User: The target is an mRNA interferase from Streptosporangiaceae.

Target sequence: MLELRRGDIVYVFLHGRVGFERNDDHYVNGRPALVIQNDGGNSRRSQTIVATLTGARAYKNKPTQVLVGKEELGAGGKDSVIDCGDILTIDRRRINECMGVWASLSPSTMRAVDAALQKSLALPRTS

Starting minibinder: MLEGLIEQLKNLIEQLEAAQSLEEIEAVVEEYRKVFVKIISEFMDFEGEEGGGEEYEKKERQFKEIFRLISQVEALIIYKKANN

Expert: All structures and binding effects here are computed predictions, not measurements.

User: Binder Phe43 contacts target Val28, and binder Met44 rests against target Pro32 and Thr54. Is predicted binding impaired by F43Y+M44W?

Expert: Yes, severely. No reliable binding arrangement emerges. The added bulk may crowd the interface, though neither change is tested alone. The starting design remains the current lead.

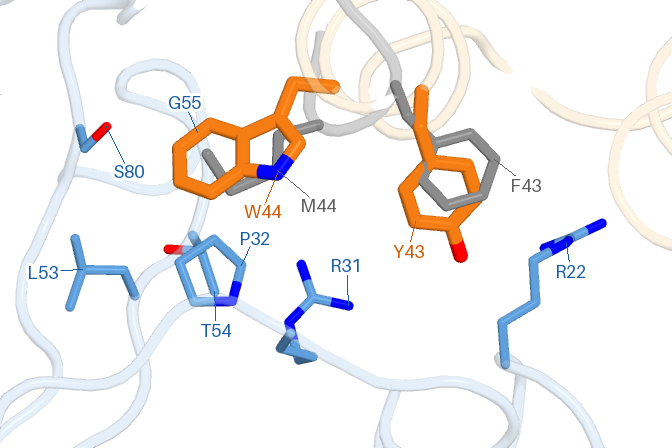
F43Y+M44W near target Arg31, Pro32 and Thr54, with old side chains gray, new ones orange and target residues blue. Dashes in these pictures mark polar contacts in a single prediction; some don't hold up in repeat predictions, and the text doesn't count them.

User: Binder Lys34 and Gly48 graze target Ala75 and Arg57, respectively. Tighter or looser binding after K34G+G48W?

Expert: Much looser, the predictions say. Trp48 reaches target Thr54 and Ala58, but the binder moves and its Ile40 loses target Trp102. Glycine may destabilize the helix, or tryptophan may be too large.

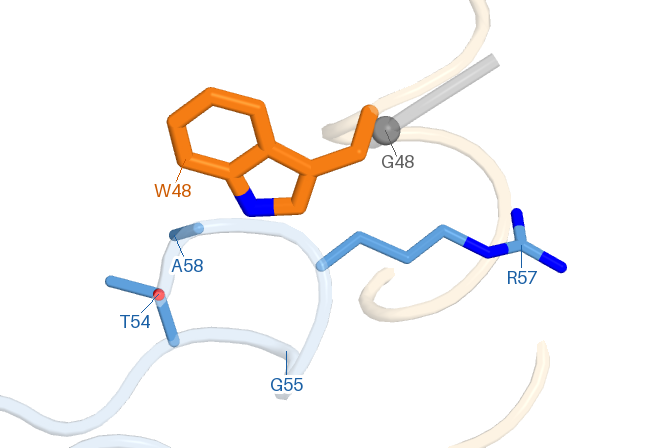
G48W near target Thr54, Arg57 and Ala58.

User: Binder Phe36 lies against target Tyr11 and Met99, while binder Lys64 has no lasting contact. Claim: F36V+K64F is a better binder than the current lead. Agree or disagree?

Expert: Disagree; it is predicted to bind worse. The binder repositions, with Val36 meeting target Asn29 and Phe64 brushing target Asn23. Valine may be too short to replace the ring against that hydrophobic patch.

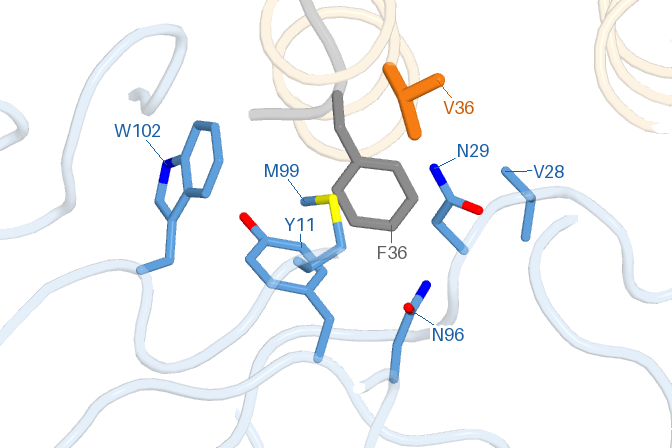
F36V near target Tyr11, Asn29 and Met99.

User: Binder Val37 touches target Trp102, and binder Glu49 skims target Arg57. Would ordering V37L+E49K give me a better binder than I have now?

Expert: No, a worse one is expected. Leu37 adds target Met99, but the binder shifts and its Glu42 loses a salt bridge to target Lys78. Lys49 still skims Arg57, where like charges may repel.

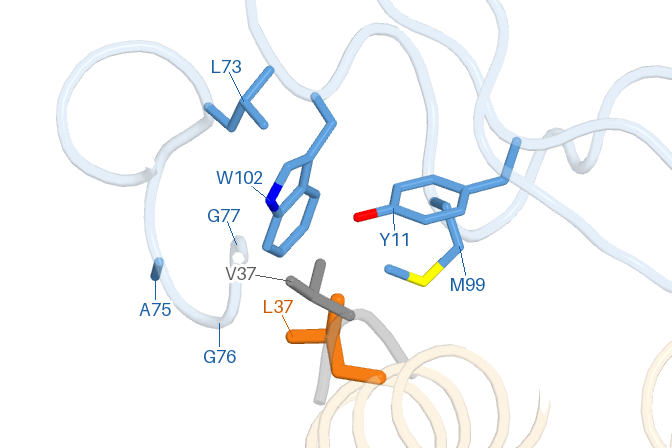
V37L near target Gly76, Met99 and Trp102.

User: Besides Glu49 near target Arg57, the binder has Glu60, with no stable contact, and Ile77, against target Cys98. Could E49Q+E60K+I77V give it a tighter hold?

Expert: No, a far looser predicted hold. These positions keep their contact pattern, yet the binder moves and its Ile40 leaves target Trp102. Losing negative charge might hurt beside the target's basic residues, but the contacts give no clear cause.

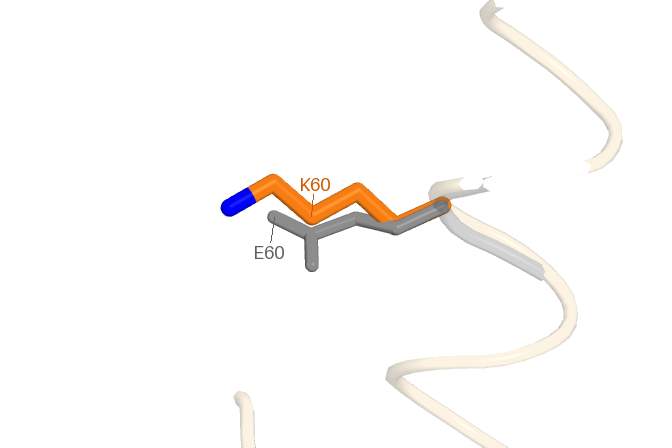
E60K, with the old binder overlaid on the new pose and no target residue close enough to draw.

User: Binder Phe43 touches target Val28, and binder Asp45 forms a salt bridge with target Lys78. Choose one label for F43T+D45Y: beneficial, detrimental, or neutral.

Expert: Strongly detrimental, as modeled, with no dependable placement on the target. Removing a hydrophobic ring and a charge pair together probably costs too much.

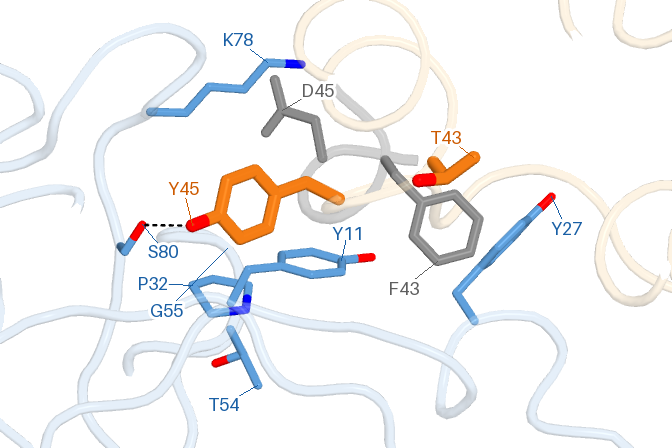
F43T+D45Y near target Tyr27, Thr54 and Lys78.

User: Binder Arg33 hydrogen-bonds to target Cys98's backbone and touches Met99. Binder Glu74 hydrogen-bonds to target Asn96 and touches Cys98, and binder Phe43 meets target Val28. Is binding impaired by R33L+F43I+E74D?

Expert: Yes, the predicted impairment is large. In a shifted complex, Leu33 contacts target Cys98, Met99 and Trp102 but cannot supply arginine's side-chain hydrogen bond. Ile43 and Asp74 lose their contacts, plausibly because they are shorter.

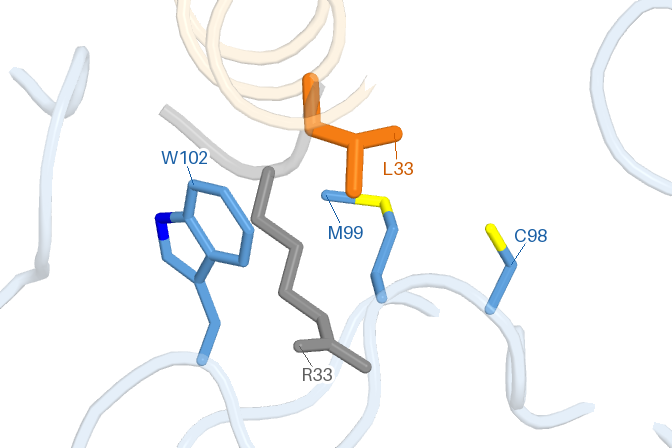
R33L near target Cys98, Met99 and Trp102.

User: Binder Phe36 contacts target Tyr11 and Met99, binder Phe67 contacts target Tyr27 and Val28, and binder Lys64 has no regular partner. Tighter or looser after F36A+K64H+F67Y?

Expert: Looser, by prediction. The binder resettles, with Tyr67 hydrogen-bonding to target His26's backbone and His64 unengaged. Ala36 keeps Met99 but loses Tyr11, as valine does, suggesting that small side chains underfill this spot.

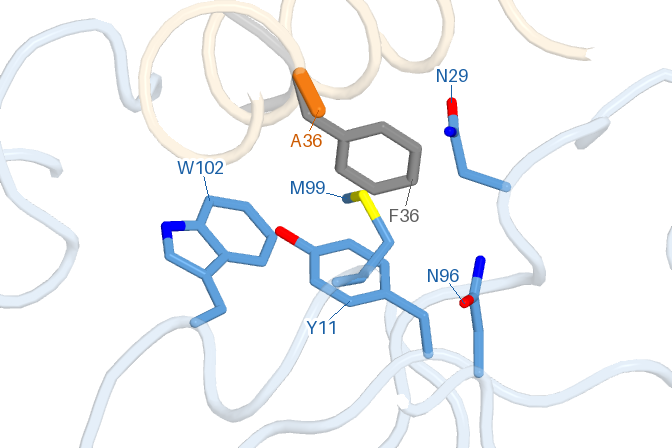
F36A near target Tyr11 and Met99.

User: Binder Arg33 bonds to target Cys98's backbone, and binder Asp45 pairs with target Lys78. Claim: R33F+D45Q binds better than the current lead. Agree or disagree?

Expert: Disagree; its predicted binding is far worse, and its placement is uncertain. Phenylalanine cannot donate that hydrogen bond and glutamine is uncharged, so either loss could be responsible.

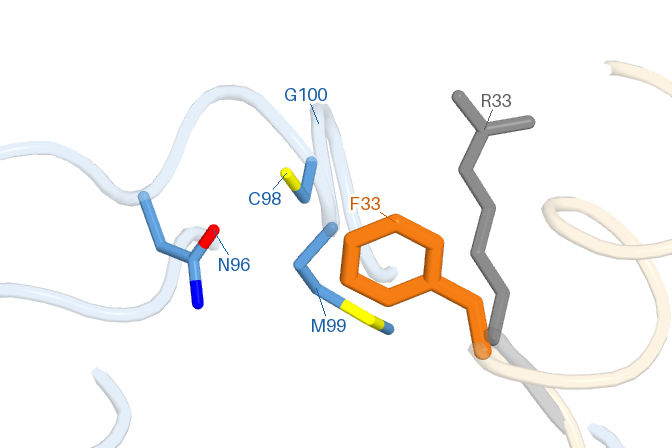
R33F, overlaid on the earlier design's pose, near target Cys98 and Met99.

User: The binder's Phe36 touches target Tyr11 and Met99, its Met44 target Pro32 and Thr54, and its Ile77 target Cys98. Would ordering F36Q+M44Q+I77S give me a better binder?

Expert: No, a much worse one is predicted, with no convincing complex. All three changes turn hydrophobic side chains polar, and burying those likely costs favorable contact with water.

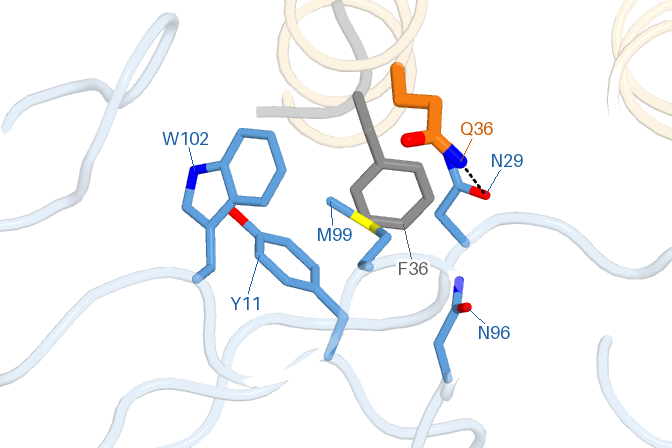
F36Q near target Tyr11, Asn29 and Met99.

User: Binder Ile40 nestles among target Tyr11, Pro32 and Trp102, while binder Lys64 lacks a consistent contact. Could I40F+K64M tighten the hold?

Expert: No, the computed hold is far looser, and no trustworthy arrangement appears. Since position 40 is already surrounded, crowding by the ring is the likelier cause, though unproven.

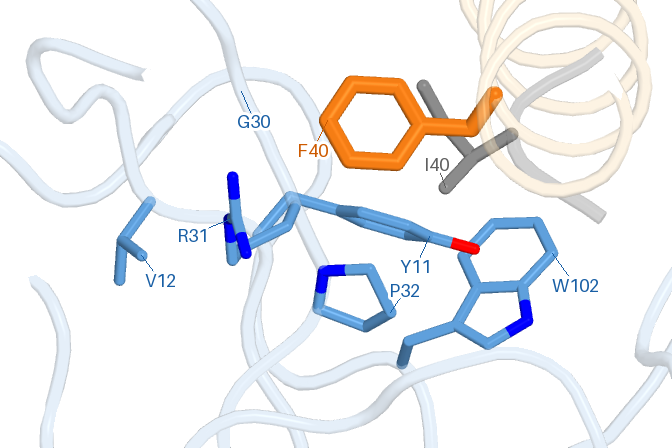
I40F near target Tyr11, Pro32 and Trp102.

User: Binder Arg33 bonds to target Cys98's backbone, binder Glu47 forms a salt bridge with target Arg31, and binder Ile78 grazes Cys98. Choose one label for R33G+E47Q+I78H: beneficial, detrimental, or neutral.

Expert: Heavily detrimental in the predictions. The binder slides, and Gly33, Gln47 and His78 make only glancing contacts. Losing both the hydrogen bond and the salt bridge is a plausible cause.

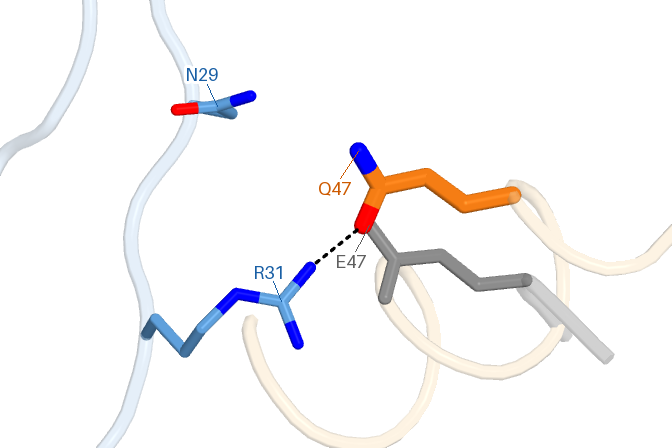
E47Q near target Asn29 and Arg31.

User: Binder Lys34 brushes target Ala75, while binder Gln8 and Ala75 have no sustained target contact. Is binding impaired by Q8K+K34I+A75E?

Expert: Not at all; predicted binding is enhanced. None of the new residues consistently touches the target, so contacts don't explain the gain. All three changes carry forward into the current lead.

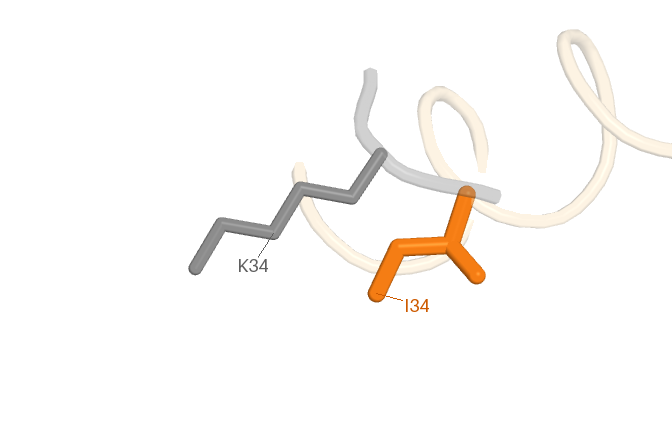
K34I, with no target residue close enough to draw.

User: Binder Gly48 grazes target Arg57, and binder Ser71 skims target His26 and Tyr27. Tighter or looser after G48L+S71V?

Expert: Tighter, as modeled. The binder adjusts, Leu48 settles against target Gly55 and Arg57, and binder Arg33 gains target Trp102. Val71 has no lasting contact. Leucine may support the helix and fit better than tryptophan, but neither is tested alone. Both changes join the current lead.

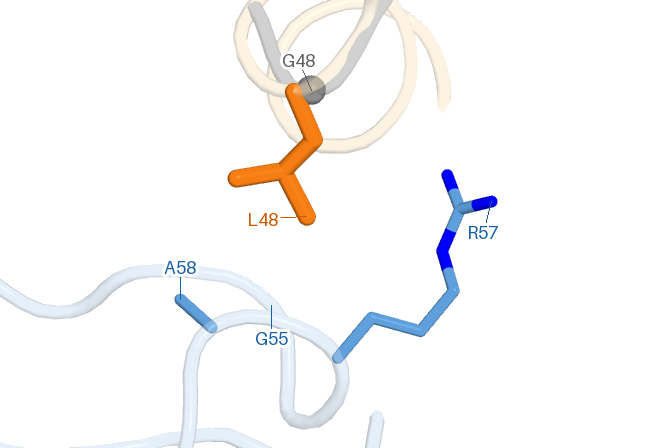
G48L near target Gly55, Arg57 and Ala58.

User: Binder Arg33 now touches target Cys98, Met99 and Trp102, keeping its hydrogen bond. Binder Glu47 pairs with target Arg31, and binder Val71 is unengaged. Claim: R33Y+E47Y+V71Y binds better than the current lead. Agree or disagree?

Expert: Disagree; it is expected to bind far worse, with no credible docking position. Rigid rings replace two flexible, charged side chains, probably sacrificing their polar interactions. The current lead stands.

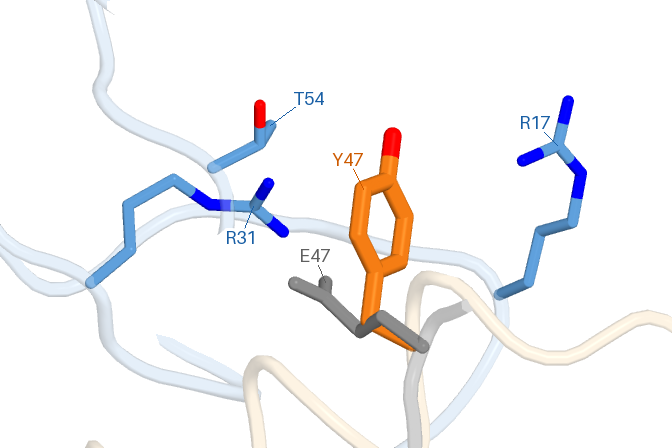
E47Y, overlaid on the earlier design's pose, near target Arg17, Arg31 and Thr54.

User: The binder's Tyr32 touches target Cys98, its Phe36 touches target Tyr11, Phe13 and Met99, and its Asp45 pairs with target Arg57 and Lys78. Would ordering Y32W+F36Y+D45K give me a better binder?

Expert: No, a far worse one by prediction, and its position is unresolved. Lys45 would face two positive charges, and the enlarged aromatics may fit poorly.

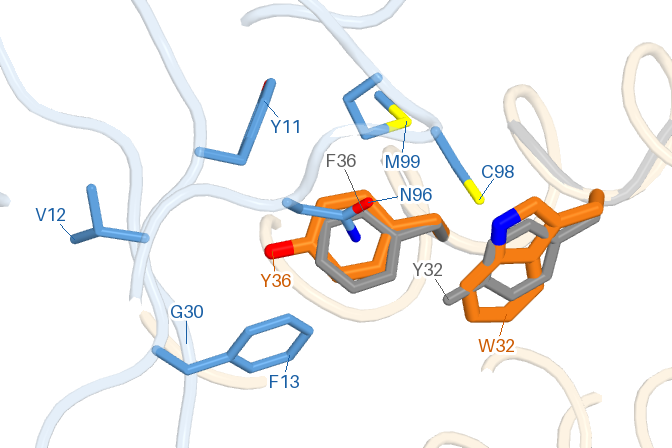
Y32W+F36Y, overlaid on the earlier design's pose, near target Tyr11, Phe13, Cys98 and Met99.

User: Which design is best overall?

Expert: The one carrying Q8K+K34I+G48L+S71V+A75E, predicted to bind far better than the start, with a confidently modeled interface.

Final sequence: MLEGLIEKLKNLIEQLEAAQSLEEIEAVVEEYRIVFVKIISEFMDFELEEGGGEEYEKKERQFKEIFRLIVQVEELIIYKKANN

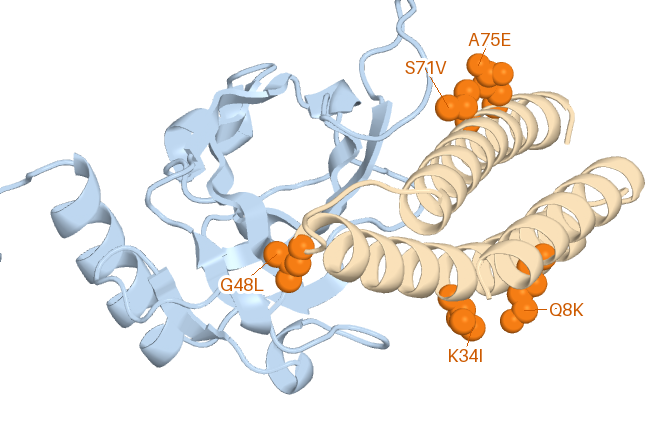
The final complex, with the target pale blue, the binder pale orange and side chains that differ from the start as orange spheres.

User: What does this target want from a binder?

Expert: The predictions favor a closely fitted hydrophobic face on the binder's second helix. Its Phe36 meets target Tyr11, Phe13 and Met99, Val37 meets target Trp102, and Ile40 meets target Tyr11, Gly30 and Arg31. Further along, binder Phe43 contacts target Val18 and Asn29, Met44 contacts target Pro32 and Thr54, and Leu48 contacts target Gly55 and Arg57. The third helix adds Phe67 against target Asn29 and Gly30, and Ile77 against target Cys98.

Around that face, they favor long hydrogen-bonding side chains and acids: binder Arg33 for target Cys98's backbone, Glu74 for target Asn96, Asp45 for target Arg57 and Lys78, and Glu47 for target Arg31.

They disfavor larger aromatics at binder positions 40, 44 and 48, smaller or more polar residues at 36 and 43, and loss of Arg33 or those acids. Every variant combines changes, so each single-position preference remains an inference.